A nanobody against a transposase zinc-ribbon domain-containing protein

The surface this nanobody covered lay near the amino terminus of its target, a transposase zinc-ribbon domain-containing protein from Bacteroidota. It was made of short helical stretches and the loops linking them, with hydrophobic side chains set among charged and polar ones. Every structure and binding outcome described here came from computation, and nothing was measured.

The target sequence was: MDEIFKIFKDIDLEAIRGMFPREEDCLKFLAQQKWKDGFVCRKCGHRNYCEGRMPSSRRCTRCKHEESAKAHTIFHHCRLPLPEAFALASVICRNPGISSYELARNLNLRQMTCWKLRKKIEECQQLLEKTEL

The starting nanobody sequence was: QVQLQESGGGLVQAGGSLRLSCAKSGRTVRIYLMGWFRQAPGKEREFVAAILSNGLYSNYADSVKGRFTILRDKGMNTAYLQMNSLEPEDTAVYYCAANTTGGWEESGWAFWGQGTQVTVSS

Folding the sequences together gives this model.
Amino acid sequence: MDEIFKIFKDIDLEAIRGMFPREEDCLKFLAQQKWKDGFVCRKCGHRNYCEGRMPSSRRCTRCKHEESAKAHTIFHHCRLPLPEAFALASVICRNPGISSYELARNLNLRQMTCWKLRKKIEECQQLLEKTEL
Amino acid sequence: QVQLQESGGGLVQAGGSLRLSCAKSGRTVRIYLMGWFRQAPGKEREFVAAILSNGLYSNYADSVKGRFTILRDKGMNTAYLQMNSLEPEDTAVYYCAANTTGGWEESGWAFWGQGTQVTVSS
């Protein structure tokens, strides 16, 4: 997750929209970030996988447990289409003082949706800072 | 003006490896992606690989996944293409390109090198 926040801080909103215009582009990115150090099955610990049924998902070759690209990320259970969720995350990471009201107004989104993602991002960043100390 | 210079091309036997380099020089312009394209004789230029300027995300054509790795040197303004398990079908002129928009469409790739020949013999 730390690299994801660095990308969202470094790359402006228009570039993010250009790089991640479709759900599949977002899932490919999340899979690459989550599994950059290799796949480890969360059920049995096995390291070999094949392609799952959903785009960019991975299926353990031992126990057949399938994990989606967005599972165990800040986008897990997010109700927004991923390209919109990426845009929202980009604005949040680049504007730490922006309110959920301003986010909702600027992006034409529900305020609670913006608040939920902001909270996940903040909690994840706070945990990463403590781990690095 | 941004200038891109490829190097490292040549002749290699099937199964061999090559590393291409692309050095960026000239004017400071916001670059979102560095990438590699290739054009075989009689074919259209095709995407091979790209890497985000900060090195934290890369993307590959399906035909080269698992065999090619795009890398960059943060301190040198240089992108690399490590090509392993080369096949005769990889024979092409390889072009380095720089992307100023972040979008994958061809218009986002504003700057191009002159190309380097890679020939894979059987």
């Amino acid at each position: 997750m730390d690299e994801i926040f660095k990308i969202f801080k470094d790359i402006d909103l228009e570039a993010i929209r250009g790089m991640f215009p479709r759900e599949e582009d977002c899932l490919k990115f999340l899979a690459q970030q989550k599994w950059k150090d290799g796949f480890v099955c969360r059920k049995c610990g096995h390291r070999n996988y094949c392609e799952g049924r959903m785009p960019s998902s991975r299926r353990c070759t031992r126990c057949k447990h399938e994990e989606s690209a967005k599972a165990h990320t800040i986008f897990h259970h997010c109700r927004l289409p991923l390209p919109e969720a990426f845009a929202l995350a980009s604005v949040i990471c680049r504007n730490p003082g922006i309110s959920s009201y301003e986010l909702a107004r600027n992006l034409n989104l529900r305020q609670m949706t913006c608040w939920k993602l902001r909270k996940k991002i903040e909690e994840c960043q706070q945990l990463l800072e403590k781990t690095e100390l | 003006q941004v200038q891109l210079q490829e190097s490292g091309g040549g002749l290699v036997q099937a199964g061999g490896s090559l590393r291409l380099s692309c050095a960026k020089s000239g004017r400071t312009v916001r670059i979102y992606l560095m990438g590699w394209f290739r054009q075989a004789p009689g074919k259209e230029r095709e995407f091979v690989a790209a890497i985000l300027s900060n090195g934290l995300y890369s993307n590959y054509a399906d035909s080269v996944k698992g065999r090619f790795t795009i890398l960059r040197d943060k301190g040198m303004n240089t992108a690399y293409l490590q090509m392993n398990s080369l096949e005769p079908e990889d024979t092409a002129v390889y072009y380095c390109a720089a992307n100023t928009t972040g979008g994958w469409e061809e218009s986002g790739w504003a700057f191009w090198g002159q190309g380097t020949q890679v020939t894979v013999s059987s």

Residues are numbered sequentially along each chain, without an antibody numbering scheme. In the starting model, the binder's CDR1 lay against the target's Asp10 to Ala15. CDR2 covered a broader area that included the target's Ile7, Met19, Phe20, Phe29 and Gln32, while CDR3 met Met19. Each mutant carried one change to the binder and was compared with the current lead, which at first was this starting design.

For the Tyr57Leu mutant, predicted affinity fell far below that of the current lead. The binder's Tyr57, in CDR2, had rested against the target's Phe20, Phe29 and Gln32, and with leucine there the complex could not be modelled reliably. Leucine is hydrophobic but shorter and not flat, so the loss suggested that this patch needed the reach and broad face of a ring.

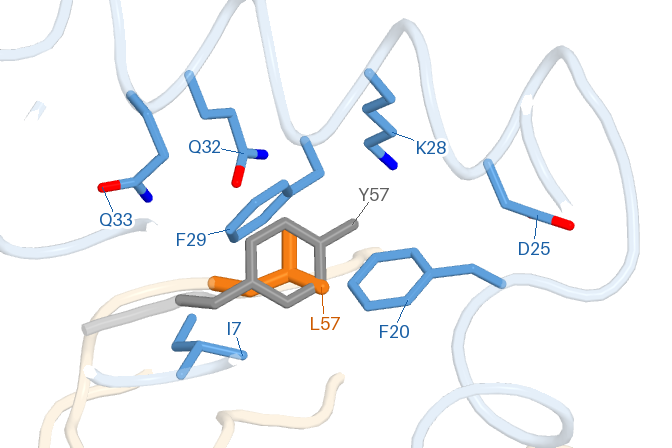
Tyr57Leu is shown near target residues including Phe20, Phe29 and Gln32, with the old side chain in gray, the new one in orange and the target's residues in blue. In every panel, a dashed line is a polar contact in that particular model; the description keeps to bonds found in a majority of the models.

Introducing Gly103Arg was predicted to raise binding. The glycine, in CDR3, had only grazed the target's Gly18, whereas arginine lay against it. Elsewhere, the binder's Tyr32 gained contact with the target's Met19, and its Leu56 lost contact with Lys6. A glycine in a helix leaves a shallow, exposed spot, and the long arginine side chain may have covered it while keeping its charged tip in water. This mutant became the current lead, and Arg103 was carried forward.

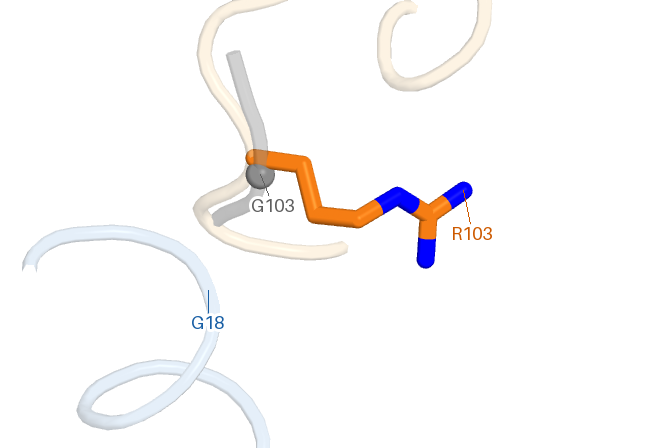
Gly103Arg is shown beside the target's Gly18.

With Tyr57Leu, now made alongside Arg103, the binder was expected to hold the target far less avidly. In the current lead the tyrosine sat against the target's Phe29 and Gln32, and replacing it again left no dependable pose. The added CDR3 contact evidently could not make up for losing the ring in CDR2.

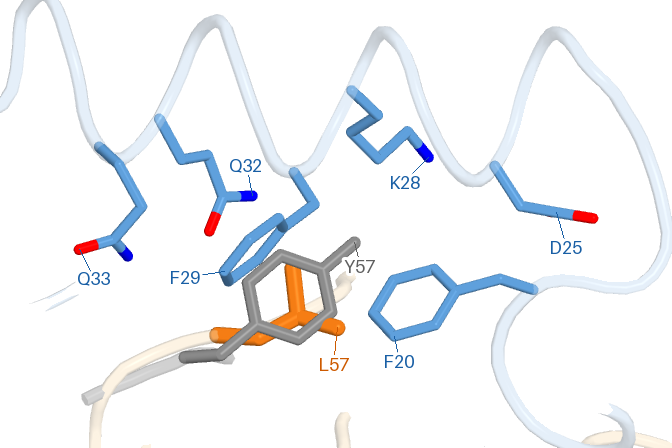
Tyr57Leu is shown among the target's Phe20, Lys28, Phe29 and Gln32.

For the Tyr57Glu mutant, computed affinity dropped steeply. The tyrosine's packing against the target's Phe29 and Gln32 was given up, and no convincing complex formed in the model. The target's Lys28 was nearby as a possible partner for an acid, but Asp25 was close too. Glutamate probably failed because it lacked the ring and brought a charge to a partly hydrophobic patch.

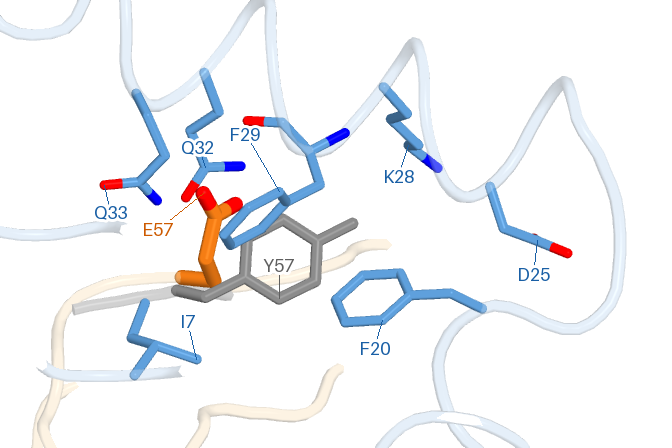
Tyr57Glu, laid onto the earlier design's pose, is shown near the target's Asp25, Lys28, Phe29 and Gln32.

Introducing Gly102Met lowered predicted binding sharply. This CDR3 glycine skimmed the target's Ala15, Gly18 and Met19, and in the starting model its backbone had been hydrogen bonded to that of Met19. Methionine yielded no trustworthy pose. Light contact by a glycine need not mean spare room: the main chain may have run so close to the helix that even a flexible side chain could not fit.

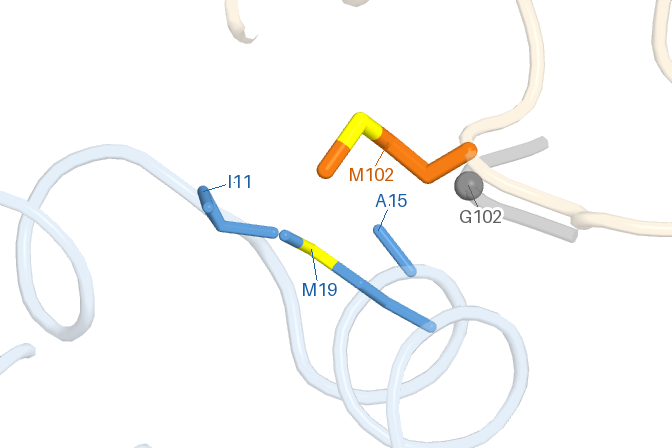
Gly102Met is shown with the target's Ile11, Ala15 and Met19.

With Leu52Arg, the modelled binder gripped the target much less avidly. Leu52, in CDR2, had nestled against the target's Ile7 and Met19, and the arginine version could not be placed with any certainty. The likely cause was a long, charged side chain forced into a greasy site, where it would shed water without finding a compensating partner.

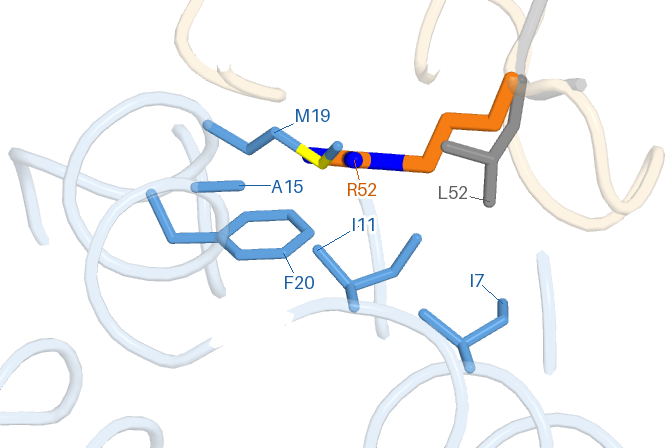
Leu52Arg, laid onto the earlier design's pose, is shown near the target's Ile7, Ile11, Met19 and Phe20.

For the Tyr32His mutant, predicted affinity stayed about level with the current lead. The CDR1 tyrosine had packed against the target's Ile11, Ala15 and Met19 and hydrogen bonded to Asp12. Histidine kept all of this except the Met19 contact, while the binder's Tyr57 picked up Met19 and its Leu56 regained Lys6. A smaller ring with a polar edge seemed able to do much the same job. With no clear gain, the lead kept its tyrosine.

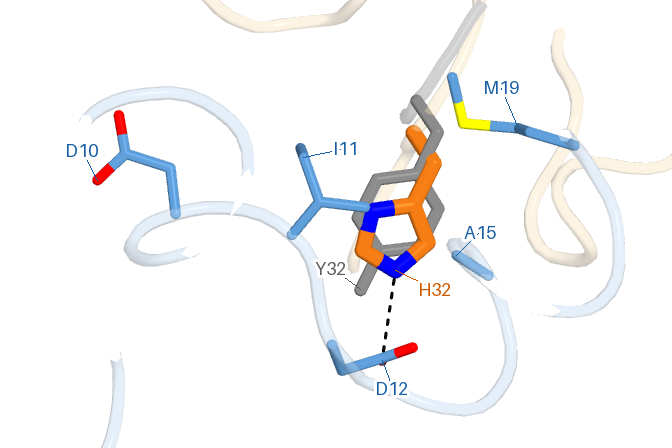
Tyr32His is shown with the target's Ile11, Asp12, Ala15 and Met19.

Introducing Thr101Met was predicted to weaken binding. The CDR3 threonine had brushed the target's Glu14 and Ala15, and methionine brushed only Ala15. The bigger changes lay elsewhere. The binder's Arg30 lost its hydrogen bond to the backbone of Asp10, Tyr32 came off Met19 and Arg103 came off Gly18, although Leu56 regained Lys6. The longer side chain may have shifted how the loops sat while adding no packing of its own, and the mutation was dropped.

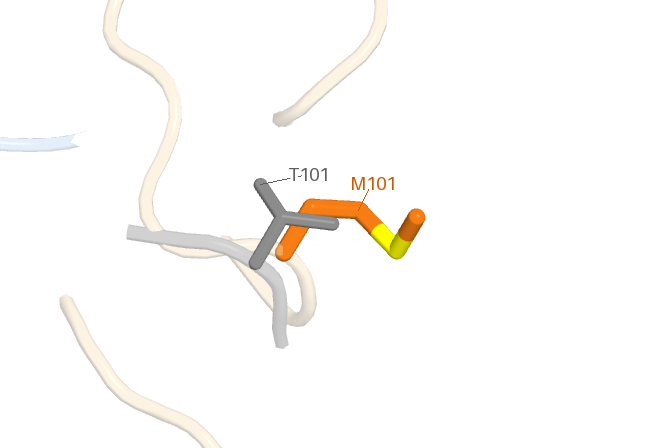
Thr101Met is shown with no target residue close enough to be drawn.

With Arg103Leu, the binder was computed to bind far less avidly. Leucine still lay against the target's Gly18, as arginine had, so the contacts did not explain the drop. Arginine's charge may have mattered, since this stretch of the target is rich in acidic residues, or a branched hydrophobic group may have suited the spot poorly. In either case, covering Gly18 was not enough.

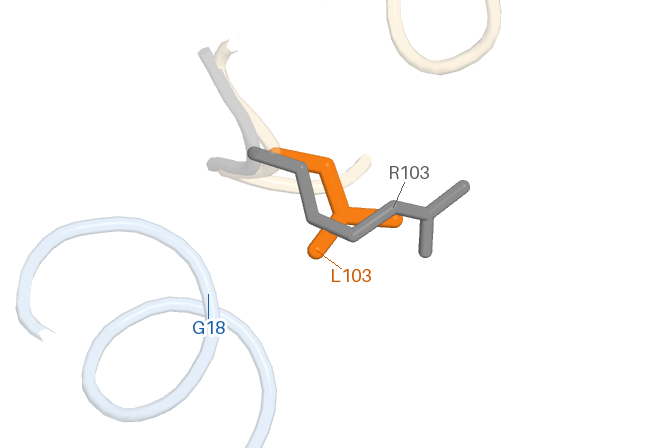
Arg103Leu is shown beside the target's Gly18.

For the Gly102Val mutant, affinity was predicted to fall a long way. Where glycine had passed lightly over the target's Ala15, Gly18 and Met19, valine gave no credible binding mode. Valine is shorter than methionine, but it branches right next to the main chain. Its failure fitted the idea of a tight space, or of a loop conformation that only glycine adopts easily.

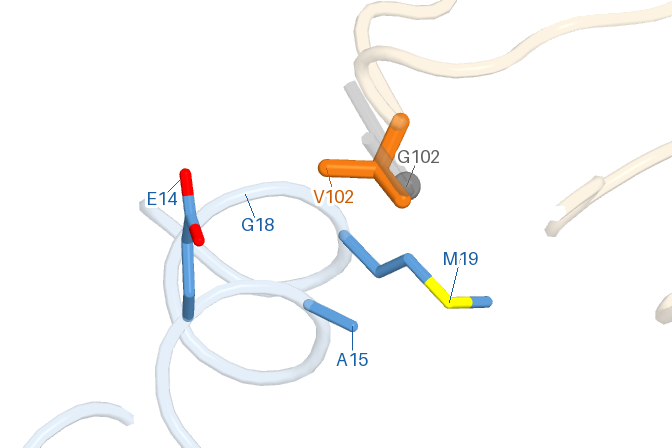
Gly102Val is shown with the target's Glu14, Ala15, Gly18 and Met19.

Introducing Arg30Lys left predicted binding essentially intact. The CDR1 arginine had donated a hydrogen bond to the backbone of the target's Asp10, whereas lysine made only glancing contact with that residue. This bond apparently contributed little, or the retained positive charge near an acidic part of the target was sufficient. Arg30 stayed in the current lead.

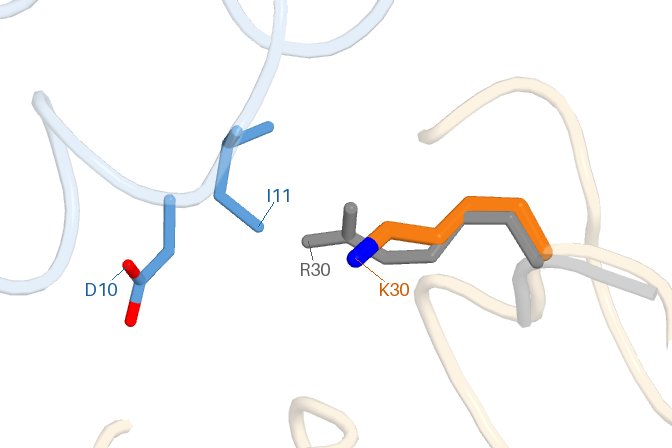
Arg30Lys is shown with the target's Asp10 and Ile11.

With Tyr57Arg, the binder was expected to bind much less avidly. The ring's contacts with the target's Phe29 and Gln32 gave way to a model with no reliable pose. Arginine has length and a flat end group that can stack on aromatic rings, yet it did not stand in for tyrosine. Since aliphatic, acidic and basic replacements had all fared badly, the simplest inference was that the site wanted an uncharged aromatic ring.

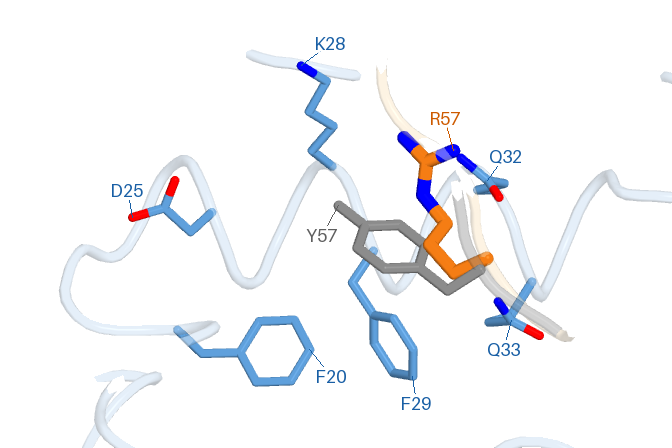
Tyr57Arg, laid onto the earlier design's pose, is shown near the target's Phe20, Lys28, Phe29 and Gln32.

For the Trp104Phe mutant, modelled affinity fell below that of the current lead. The CDR3 tryptophan had both packed against the target's Met19 and hydrogen bonded to its backbone. Phenylalanine kept the packing but lost the bond, and the binder's Tyr32 also slipped off Met19. Phenylalanine has no equivalent of the indole NH, which probably accounted for some of the loss, though its smaller ring may have contributed as well.

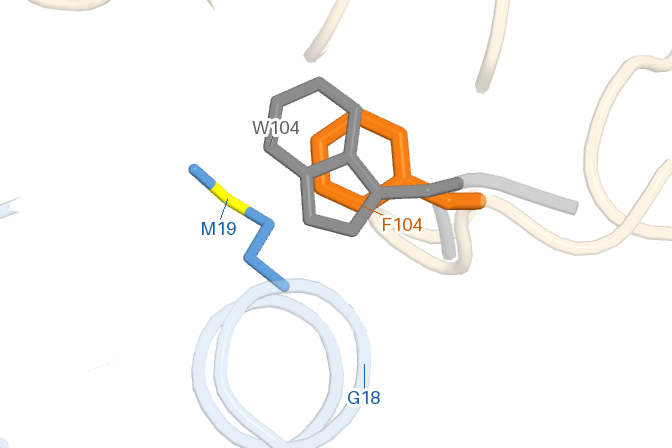
Trp104Phe is shown with the target's Gly18 and Met19.

Introducing Gly102Thr caused a large drop in predicted binding. The glycine's close approach to the target's Ala15, Gly18 and Met19 was once more replaced by an uncertain pose. Threonine is shaped much like valine but carries a hydroxyl, and that polarity brought no rescue. The trouble with all three replacements therefore seemed to be the presence of a side chain, more than its chemistry.

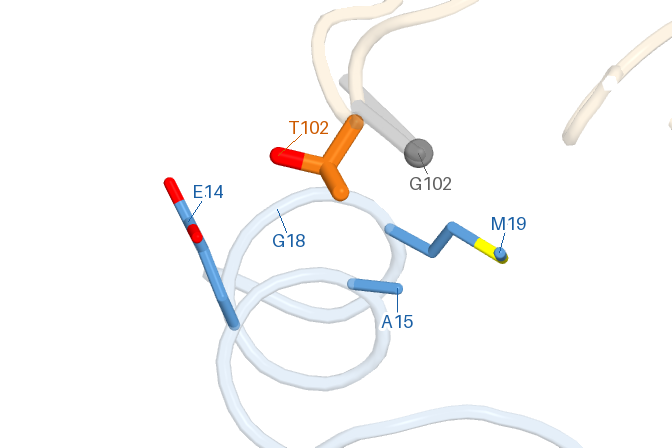
Gly102Thr is shown with the target's Glu14, Ala15, Gly18 and Met19.

With Trp104Leu, the binder was predicted to hold the target less avidly. Leucine lost both the hydrogen bond and the packing that tryptophan had made with the target's Met19, and merely grazed Gly18. The binder's Tyr32 again lost Met19. Phenylalanine had kept the packing and still fallen short, so the two mutants together suggested that the full indole, with its hydrogen bond donor, was what suited this position.

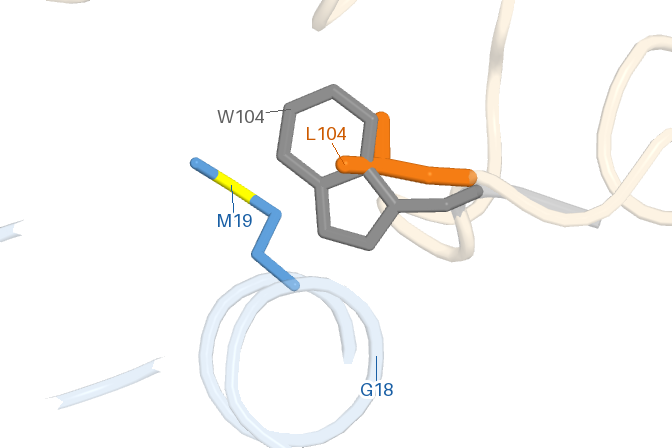
Trp104Leu is shown with the target's Gly18 and Met19.

For the Trp109Phe mutant, predicted affinity rose above that of the current lead. Neither ring at this CDR3 position made lasting contact with the target. Elsewhere, the binder's Tyr32 gained packing against the target's Asp12 and lost it against Met19, and its Asn59 lost a hydrogen bond to Lys28. These shifts did not readily explain the gain, which may have come indirectly from the way a smaller ring let CDR3 settle. Phe109 was kept, and this mutant became the current lead.

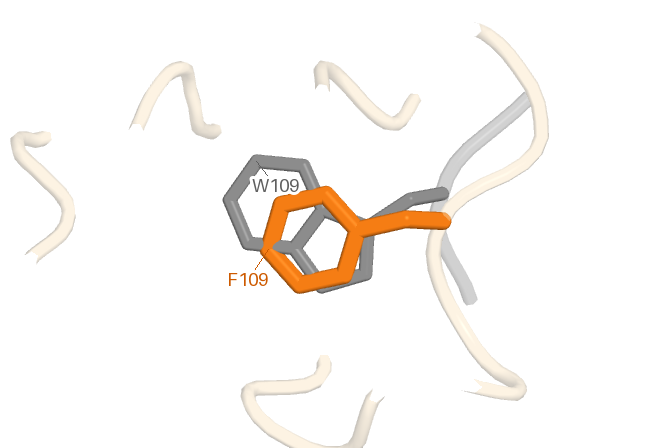
Trp109Phe is shown with no target residue near enough to be drawn.

The best design overall carried Gly103Arg and Trp109Phe. It was predicted to bind far better than the starting nanobody, although its modelled interface was only moderately certain.

Its sequence was: QVQLQESGGGLVQAGGSLRLSCAKSGRTVRIYLMGWFRQAPGKEREFVAAILSNGLYSNYADSVKGRFTILRDKGMNTAYLQMNSLEPEDTAVYYCAANTTGRWEESGFAFWGQGTQVTVSS

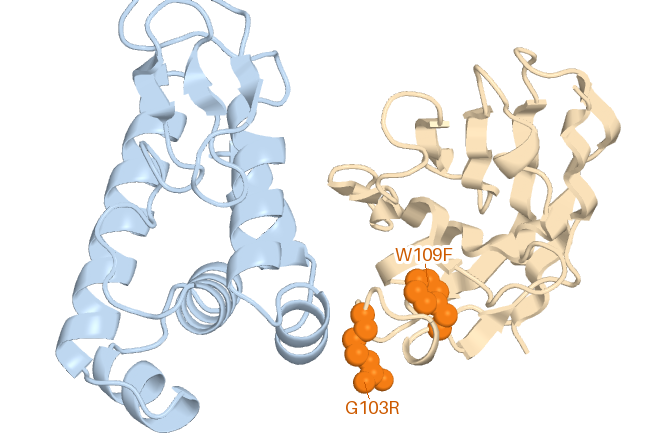
The whole final complex is shown with the target in pale blue, the binder in pale orange and the side chains of the Gly103Arg and Trp109Phe mutations as orange spheres.

Taken together, the predictions favored a binder that covered the target's hydrophobic patch with well-fitted, uncharged side chains. In CDR2, that meant tyrosine at 57 against the target's Phe20, Phe29 and Gln32, and leucine at 52 against Ile7, Ile11 and Met19. The binder's Leu56 and Ser58 added backbone hydrogen bonds to the target's Gln33 and Gln32, though neither was varied. In CDR3, the models favored glycine at 102, arginine at 103 over the target's Gly18, tryptophan at 104 to pack on Met19 and bond to its backbone, and phenylalanine at 109, away from the interface. CDR1 was more forgiving, accepting tyrosine or histidine at 32 beside the target's Asp12, and arginine or lysine at 30. The changes to avoid, on these predictions, were losing the ring at 57, putting a charge at 52, adding bulk at 101 or 102, swapping Arg103 for leucine, and replacing the indole at 104 with a smaller hydrophobic group.